Shaping an antibody Fv against an Alistipes MarR family regulator

The starting design is an antibody Fv modelled against a MarR family transcriptional regulator from Alistipes, or possibly one domain of it. All structures and binding outcomes here are computed, and none is measured.

Target: MILKPLHIRFLAAMQNIVEDKKARRVVPSAALSMELVHFLKLSRAEVERIGAELATAGEISTGDTINQKYYKPSNE

Starting design: VH: QVQLVESGPGLVQPSQSLSITCTVSGFSLNQNFMHWVRQSPGKGLEWLGVIFRRGNAYYNAAFISRLSITKDNSKSQVFFKMNSLQPNDTAVYYCDRSKFFWVLSDYWGQGTLVTVSA VL: DVLMTQSPLSLPVSLGDQASISCRSSQTVDDFFGFIFVEWYLQKPGQSPKLLIYKLKNRTYGVPDRFSGSGSGTDFTLKISRVEAEDLGVYYCFQSFALNFTFGGGTKLEIK

A model of the two together, with the target as the first chain:
Amino acid sequence: MILKPLHIRFLAAMQNIVEDKKARRVVPSAALSMELVHFLKLSRAEVERIGAELATAGEISTGDTINQKYYKPSNE
Amino acid sequence: QVQLVESGPGLVQPSQSLSITCTVSGFSLNQNFMHWVRQSPGKGLEWLGVIFRRGNAYYNAAFISRLSITKDNSKSQVFFKMNSLQPNDTAVYYCDRSKFFWVLSDYWGQGTLVTVSA
Amino acid sequence: DVLMTQSPLSLPVSLGDQASISCRSSQTVDDFFGFIFVEWYLQKPGQSPKLLIYKLKNRTYGVPDRFSGSGSGTDFTLKISRVEAEDLGVYYCFQSFALNFTFGGGTKLEIK
């Protein structure tokens, strides 16, 4: 897959959120949809679309919480 | 220890394609990002693109129409292919490793000189 | 593209001097967290570039503490508190925030 600028911005924001949570010992250490909405200034629908594309490409893993999706690097 | 060795053709005719192989040792391609950079007297250092751990690639927009970066994790090799070379593509081409795609490199190959004849 | 403009182009020094190298970006290169995505590289004659500093101020392993990075907005500085012979070469700044990633034009640190 050829990555686009928004994929790169998503990955950077996700990684920074994950590292911040690890440093504060917050578990699970995953980025939430609404955190990414806040950082990226994008709609939730757009964040979740980009997240799904990157998960299909194998760069991230995604799952569900009660009310939103989470994202983390694939090997976590 | 960590080594990166670029192997290229040296001389390329105008309008032909360039193929360079970066052979690595001391680390795994599936856990690292690989960047390509070139250096020329006229343009200095130019970042060309990056291949991610899973083989997804991001290219410098000026090169996206003629550049392909691929890899074979089992052979520890990264492949750089650029089409339609012209004399101003004459440069030293480097592969470089990073643990993060937003940090260019903590290890560089020695570079390979590619000359495009006028 | 983000233009990275370095000054001076050549910086002659005596050993033991403090050196200061400037890099200016055509736009900000910081994220929402405030991390500034500026790197500094040293290229010695006949060698590949070597990473000294990433995210503005973080020294890589083995880089002496006489090297320091600083800056804000669009203005970034690499300082060398006491220049040694091994510090001579060409210094490049680099930004990895805005796509495409871009290098500065270089600053040659050389003996007077």
């Amino acid at each position: 897959m050829i990555l686009k600028p928004l994929h790169i911005r998503f990955l950077a924001a996700m990684q920074n959120i994950v590292e911040d949570k690890k440093a504060r010992r917050v578990v699970p250490s995953a980025a939430l949809s609404m955190e990414l909405v806040h950082f990226l200034k994008l709609s939730r629908a757009e964040v979740e679309r980009i997240g799904a594309e990157l998960a299909t490409a194998g760069e991230i893993s995604t799952g569900d919480t009660i009310n939103q999706k989470y994202y983390k690097p694939s090997n976590e | 220890q960590v080594q990166l060795v670029e192997s290229g053709p040296g001389l390329v005719q105008p309008s032909q394609s360039l193929s360079i192989t970066c052979t690595v040792s001391g680390f795994s391609l599936n856990q690292n990002f690989m960047h390509w950079v070139r250096q020329s007297p006229g343009k200095g250092l130019e970042w060309l693109g990056v291949i991610f751990r899973r083989g997804n690639a991001y290219y410098n927009a000026a090169f996206i129409s003629r550049l392909s970066i691929t890899k074979d994790n089992s052979k520890s090799q990264v492949f750089f292919k650029m089409n339609s070379l012209q004399p101003n593509d004459t440069a030293v081409y480097y592969c470089d490793r990073s643990k993060f795609f937003w940090v260019l490199s903590d290890y560089w190959g020695q570079g390979t000189l590619v000359t495009v004849s006028a | 593209d983000v233009l990275m403009t370095q000054s001076p182009l050549s910086l002659p020094v005596s050993l033991g001097d403090q050196a200061s190298i400037s890099c200016r970006s055509s736009q900000t290169v910081d994220d929402f967290f405030g991390f500034i995505f500026v790197e500094w590289y040293l290229q010695k004659p006949g060698q590949s570039p070597k990473l000294l500093i990433y995210k503005l101020k973080n020294r890589t392993y083995g880089v002496p503490d006489r090297f320091s990075g600083s800056g804000s907005g669009t203005d970034f500085t690499l300082k060398i508190s006491r220049v040694e012979a091994e510090d001579l070469g060409v210094y490049y700044c680099f930004q990895s925030f805005a796509l495409n990633f871009t290098f500065g034009g270089g600053t040659k640190l050389e003996i007077k």

Numbering is sequential along each chain. Binder residues are marked VH or VL, and unmarked residues belong to the target. CDR-H2 lies along the target's N-terminus, Met1 to Ile8, and also reaches its Ala57–Glu59 loop. CDR-H3 meets the helix bearing Leu11, Ala12 and Gln15. CDR-L1 touches Asn16, Ile17, His38 and Phe39, while CDR-L3 rests on Pro5 and Ile8. Each design is made from, and compared with, the incumbent, the best design so far.

1. How do VH glycine 55 to leucine, tyrosine 58 to alanine and tyrosine 59 to serine, with VL leucine 99 to aspartate, change predicted affinity? Result: They probably lower it greatly, so the incumbent stays. In CDR-H2, VH Tyr58 covers target Leu3, Lys4, Pro5 and Ile8, but alanine reaches only Ile8. VH Ser59 lets go of Ile2, and VL Asp99 loses Ile8. Uncovering this largely nonpolar patch is a plausible cause.

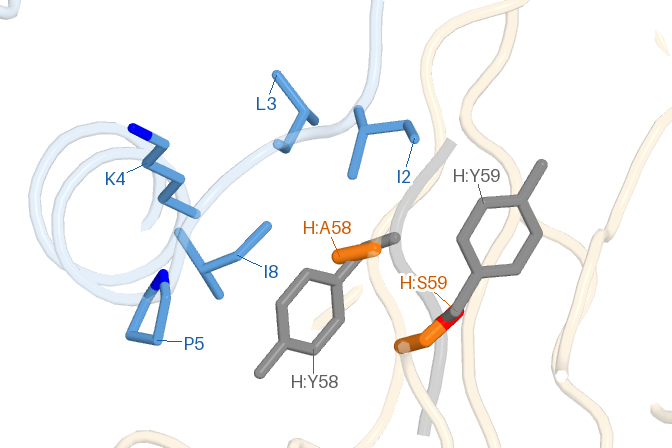
VH tyrosine 58 to alanine and tyrosine 59 to serine by target Ile2 to Pro5 and Ile8, with old side chains gray, new ones orange and target residues blue. Dashes in these pictures mark polar contacts in a single prediction; the text counts only contacts that most of the models share.

2. Does the variant with VH asparagine 56 to methionine and tyrosine 59 to phenylalanine gain or lose predicted affinity? Result: It loses a great deal and is dropped. VH Asn56 hydrogen-bonds to target Glu59 and the backbones of Met1 and Ala57. Methionine fills that space without those bonds. VH Phe59 still touches Ile2, so suspicion falls on position 56.

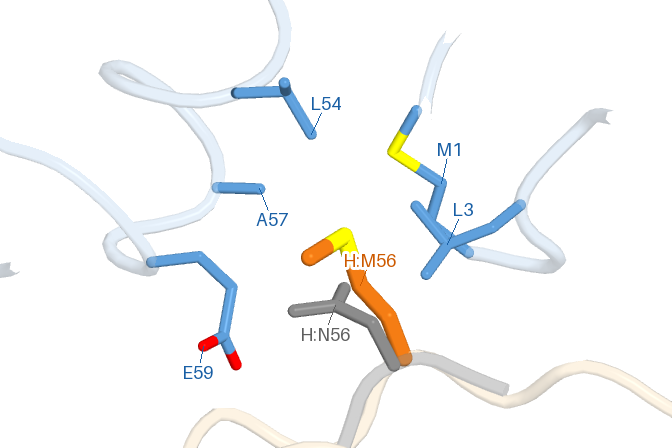
VH asparagine 56 to methionine among target Met1, Leu3, Ala57 and Glu59.

3. Do VH glycine 55 to lysine and VL phenylalanine 33 to leucine strengthen or weaken the modelled complex? Result: They do neither, and the incumbent stands. VH position 55 only grazes the target with either residue. In CDR-L1, VL Leu33 gives up Ile17 but keeps Asn16 and Phe39, suggesting the ring is dispensable.

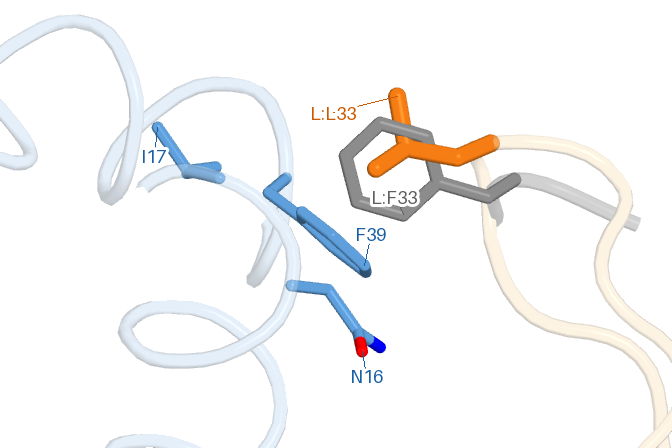
VL phenylalanine 33 to leucine beside target Asn16, Ile17 and Phe39.

4. What happens to predicted affinity with VH tyrosine 58 to lysine and tyrosine 59 to phenylalanine, plus VL phenylalanine 33 to isoleucine and phenylalanine 35 to glutamate? Result: It falls sharply, and the design is discarded. No reliable binding arrangement emerges, so new contacts cannot be read. Lysine may be a poor substitute for the VH Tyr58 ring against Leu3, Pro5 and Ile8.

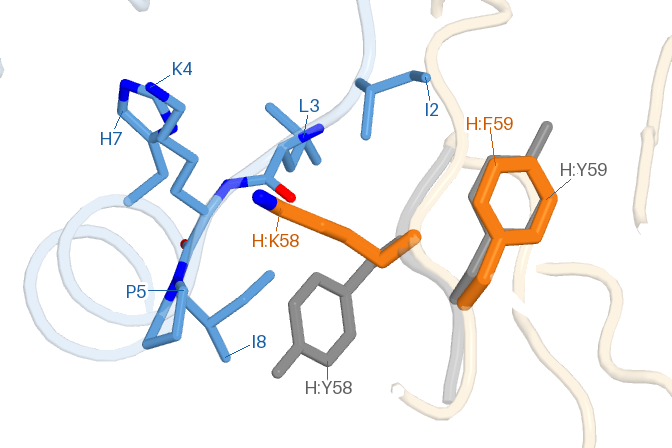
VH tyrosine 58 to lysine and tyrosine 59 to phenylalanine, laid onto the incumbent's pose near target Ile2, Leu3, Pro5 and Ile8.

5. Is predicted affinity gained or lost with VH tyrosine 59 to leucine and VL phenylalanine 32 to leucine? Result: Neither; it is about conserved, and the incumbent remains. VH Leu59 only brushes Ile2, and VL Leu32 keeps Phe39 while losing His38. Both rings seem to contribute little that leucine cannot.

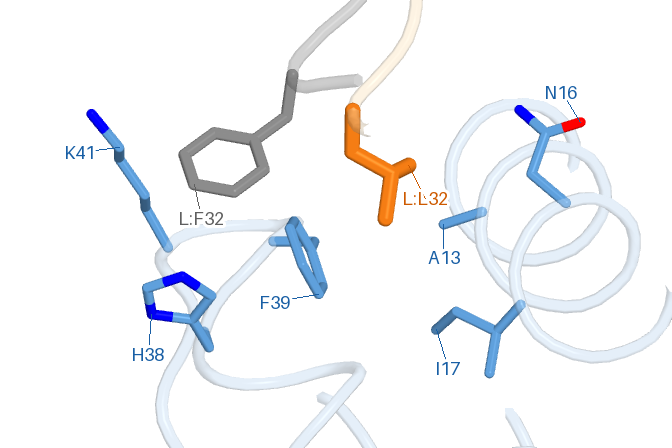
VL phenylalanine 32 to leucine near target His38 and Phe39.

6. Do VH asparagine 56 to serine and tyrosine 58 to leucine tighten or loosen the modelled complex? Result: They loosen it and are not kept. VH Ser56 still hydrogen-bonds to Glu59, though no longer to the backbones of Met1 and Ala57. VH Leu58 holds Leu3 and Ile8 but misses Lys4 and Pro5. Either loss could matter.

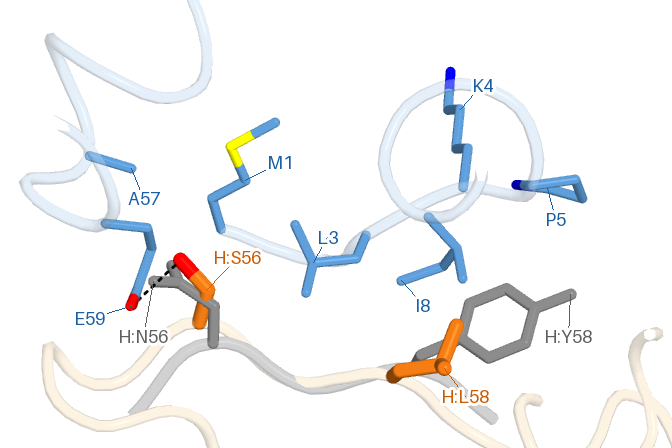
VH asparagine 56 to serine and tyrosine 58 to leucine by target Met1, Leu3, Pro5, Ile8 and Glu59.

7. How do VH tyrosine 58 to arginine and VL phenylalanine 33 to lysine affect predicted affinity? Result: They probably reduce it greatly, leaving the incumbent in place. The variant has no dependable pose. Both mutations put positive charge where a ring lay against largely nonpolar surface, which may explain the loss.

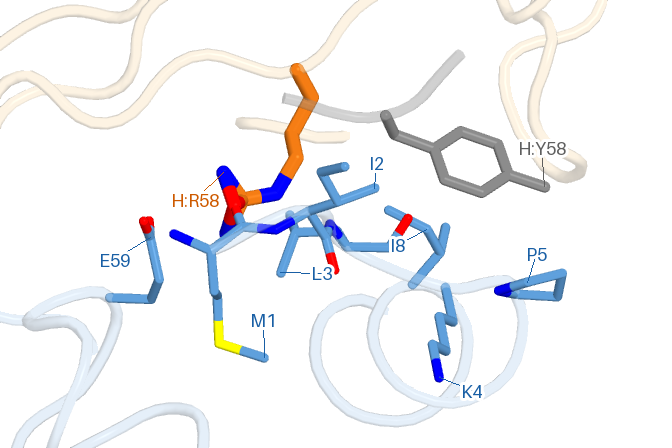
VH tyrosine 58 to arginine near target Leu3, Lys4, Pro5 and Ile8.

8. Does the variant with VH glycine 55 to serine and VL aspartate 31 to leucine gain or lose predicted affinity? Result: It gains and becomes the incumbent. VL Asp31's hydrogen bond to Asn16 disappears, leucine finds no lasting partner, and VH Ser55 merely skims Glu59. Elsewhere, VH Phe100 picks up Gln15, and VL Phe32 moves from His38 and Phe39 to Ala12 and Ala13. The mutated residues' own contacts do not explain the gain, which may be indirect.

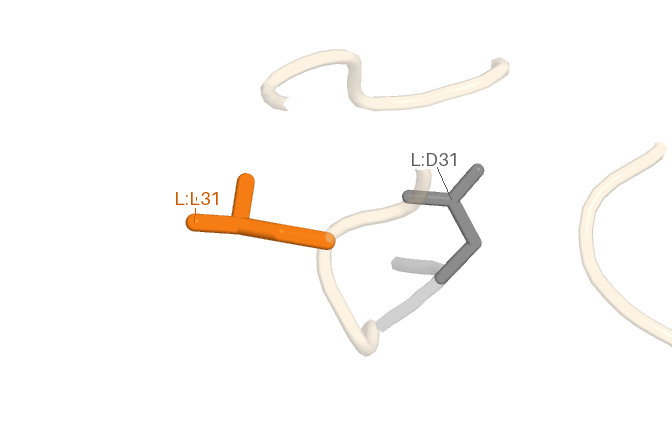
VL aspartate 31 to leucine, with the old binder laid onto the new pose and no target residue close enough to draw.

9. Do VH asparagine 56 to leucine and phenylalanine 100 to asparagine strengthen or weaken the modelled complex? Result: They weaken it severely and are dropped. VH Leu56 loses asparagine's hydrogen bonds and its contact with Glu59, and neighbouring VH Ala57 loses its backbone bonds to Met1 and Leu3. New hydrogen bonds, including one from VH Asn100 in CDR-H3 to Gln15, apparently cannot compensate.

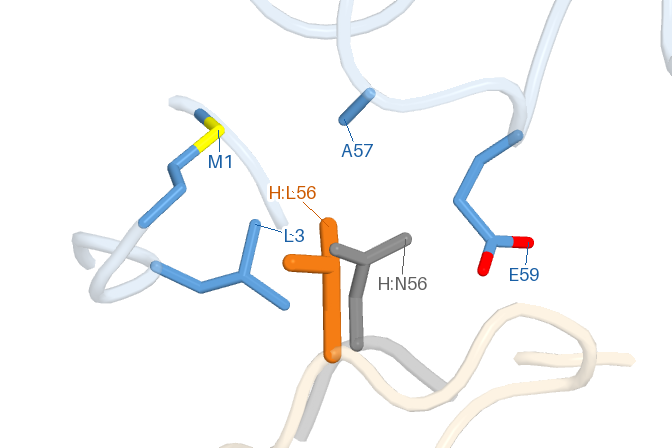
VH asparagine 56 to leucine among target Met1, Leu3, Ala57 and Glu59.

10. How do VH alanine 57 to leucine and phenylalanine 101 to proline change predicted affinity? Result: They probably raise it, and both carry forward. VH Leu57 keeps the backbone bonds to Met1 and Leu3 and adds nonpolar contact with Ile2. VH Pro101 gives up the ring's contacts with Ile8, Leu11 and Ala12, while VH Trp102 takes over Leu11. Covering Ile2 may help, as may a stiffer CDR-H3, but the two cannot be separated.

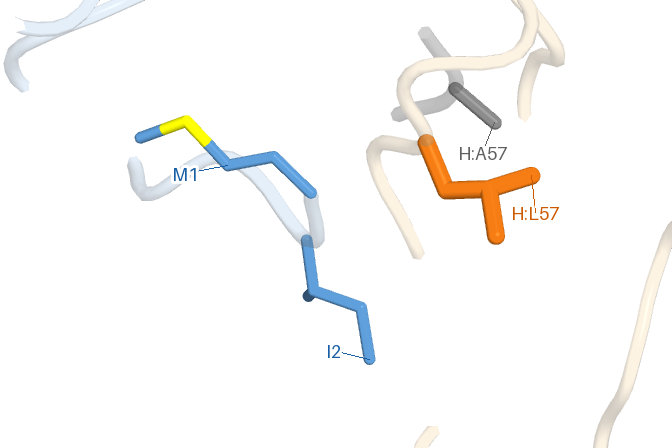
VH alanine 57 to leucine beside target Met1 and Ile2.

11. Is predicted affinity gained or lost with VL phenylalanine 32 to glycine and phenylalanine 33 to asparagine? Result: Neither; it holds roughly level, and the incumbent stays. VL Gly32 loses the ring's current contact, Arg9, and VL Asn33 leaves Asn16 and Ile17, only grazing Phe39. VL Phe37 and VL Phe101 pick up Ala12 and Ile8. The two removed rings appear to bear little load.

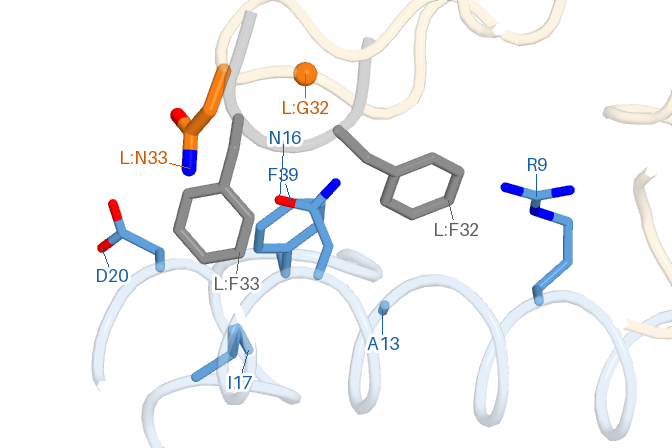
VL phenylalanine 32 to glycine and phenylalanine 33 to asparagine near target Arg9, Asn16, Ile17 and Phe39.

12. Do VH phenylalanine 33 to tryptophan, arginine 54 to phenylalanine, leucine 57 to glycine and tyrosine 58 to serine tighten or loosen the modelled complex? Result: They loosen it drastically and are discarded. No trustworthy pose appears. The mutations remove a positive charge beside Glu59 and side chains covering Ile2, Pro5 and Ile8, any of which could matter. VH position 33, in CDR-H1, is hardly in contact beforehand.

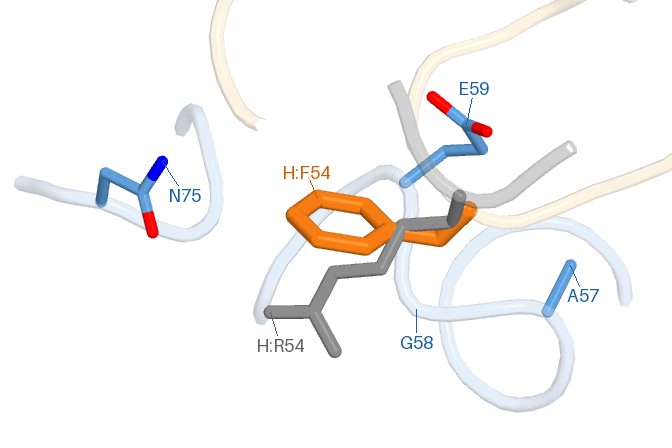
VH arginine 54 to phenylalanine near target Ala57, Gly58 and Glu59.

13. What do VH phenylalanine 52 to leucine and asparagine 56 to serine, with VL phenylalanine 35 to leucine and phenylalanine 97 to leucine, do to predicted affinity? Result: They probably increase it, giving a new incumbent. VH Leu52 keeps Leu3 and Glu59 but releases Ile8 and Leu11. VH Ser56 hydrogen-bonds to Glu59 through side chain and backbone. Two VL positions with no stable contact now engage: VL Leu35 meets Asn16, and VL Leu97 in CDR-L3 meets Ala12 and bonds to Arg9 through its backbone. Smaller side chains may let the helix settle closer. Serine's acceptability here also points to VH Leu58 as the likelier problem in design 6.

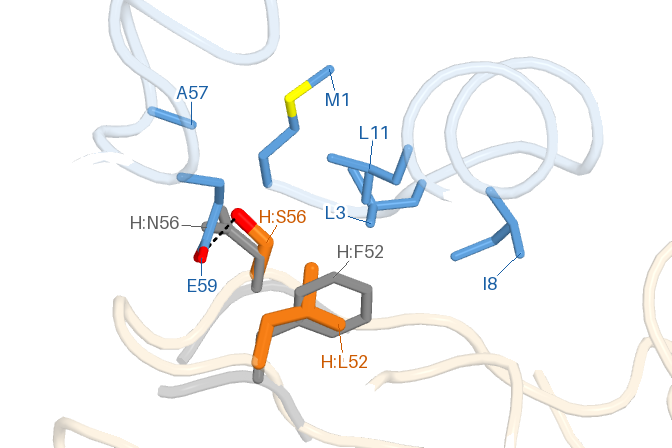
VH asparagine 56 to serine and phenylalanine 52 to leucine by target Leu3, Ile8, Leu11 and Glu59.

14. Does the variant with VH leucine 52 to phenylalanine, serine 56 to isoleucine, leucine 57 to tryptophan and tyrosine 58 to tryptophan gain or lose predicted affinity? Result: It loses heavily and is dropped. VH Phe52 regains Leu11 and VH Trp57 preserves leucine's contacts. However, VH Ile56 forfeits the hydrogen bonds to Glu59, and VH Trp58 shifts toward Ile2, leaving Lys4, Pro5 and Ile8. These losses seem to outweigh a new salt bridge from VH Arg53 to Glu59.

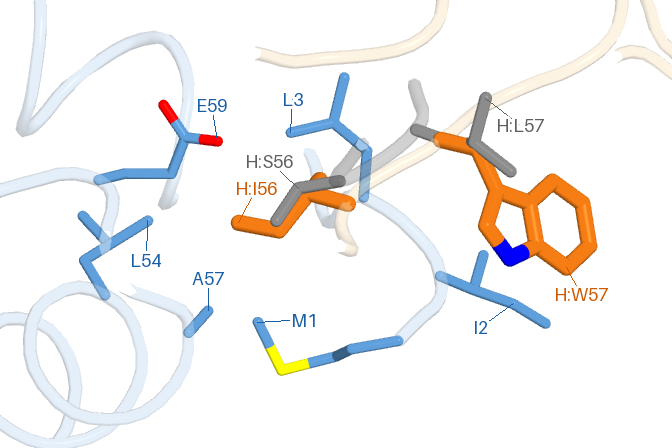
VH serine 56 to isoleucine and leucine 57 to tryptophan by target Met1, Ile2, Leu3 and Glu59.

15. Do VH serine 56 to isoleucine, leucine 57 to methionine and phenylalanine 100 to asparagine, with VL leucine 31 to alanine, strengthen or weaken the modelled complex? Result: They weaken it greatly, and the incumbent stands. VH Ile56 again makes no hydrogen bond to Glu59, VH Met57 loses Ile2, and VH Asn100 scarcely reaches Gln15. VL Ala31 sheds only glancing contacts. A nonpolar VH position 56 is the recurring suspect, though it is not isolated.

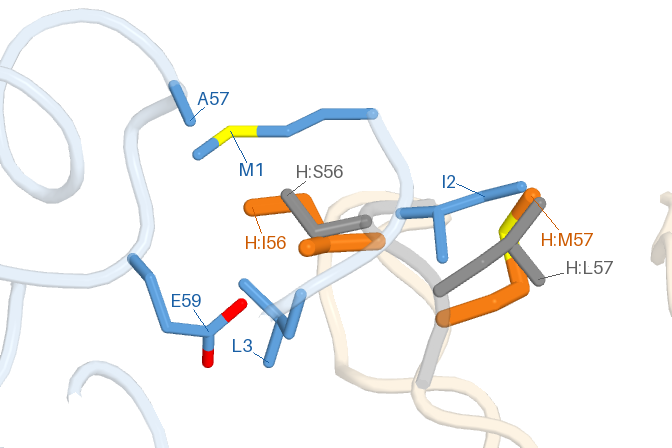
VH serine 56 to isoleucine and leucine 57 to methionine by target Met1, Ile2, Leu3 and Glu59.

16. How do VH leucine 57 to alanine, tyrosine 58 to glutamate and tyrosine 59 to arginine, with VL leucine 97 to threonine, change predicted affinity? Result: They probably lower it greatly and are not kept. The variant settles into no convincing pose. Charged side chains replace the rings covering Ile2, Leu3, Pro5 and Ile8, a likely mismatch, and the leucines touching Ile2 and Ala12 are also gone.

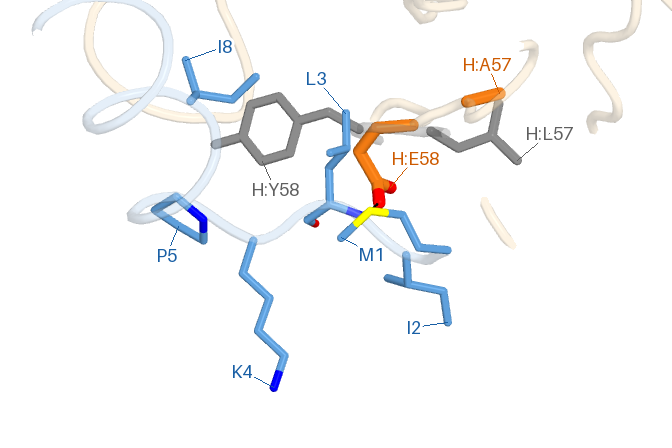
VH tyrosine 58 to glutamate and leucine 57 to alanine along target Met1 to Pro5 and Ile8.

The best overall is design 13, which also carries the mutations of designs 8 and 10. It is predicted to bind far better than the start, with a confidently modelled interface.

Final design: VH: QVQLVESGPGLVQPSQSLSITCTVSGFSLNQNFMHWVRQSPGKGLEWLGVILRRSSLYYNAAFISRLSITKDNSKSQVFFKMNSLQPNDTAVYYCDRSKFPWVLSDYWGQGTLVTVSA VL: DVLMTQSPLSLPVSLGDQASISCRSSQTVDLFFGLIFVEWYLQKPGQSPKLLIYKLKNRTYGVPDRFSGSGSGTDFTLKISRVEAEDLGVYYCFQSLALNFTFGGGTKLEIK

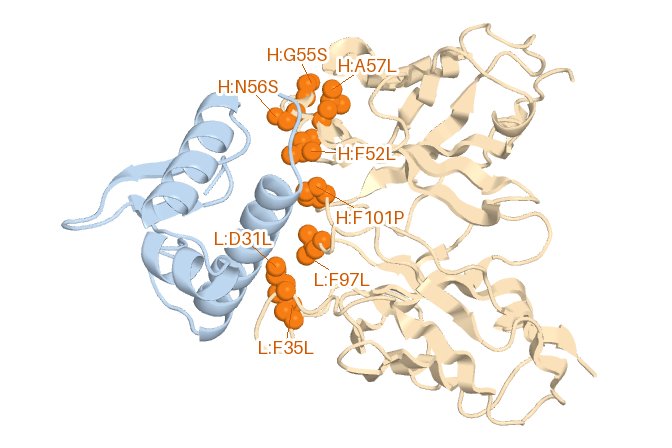
The whole final complex, with the target pale blue, the binder pale orange and side chains that differ from the start as orange spheres.

The predictions favor a binder anchored by CDR-H2. They favor tyrosine at VH 58, spread over target Leu3, Lys4, Pro5 and Ile8. Every design replacing it fares worse, although none changes it alone. At VH 56 they favor a small polar residue, serine or asparagine, that hydrogen-bonds to Glu59, with VH Arg54 alongside. VH 57 pairs its backbone with Met1 and Leu3, and leucine there also covers Ile2.

Along the target helix, the favored design uses mainly nonpolar contacts: VH Phe100 and VH Trp102 across Leu11, Ala12 and Gln15, VL Phe101 on Ile8, and leucines at VL 35 and VL 97 on Asn16 and Ala12. VH 55, VL 32 and VL 33 appear more forgiving, and VH 59 tolerates leucine. The predictions argue against methionine, leucine or isoleucine at VH 56, against a smaller, charged or bulkier residue at VH 58, and against assuming that more contacts make a better design.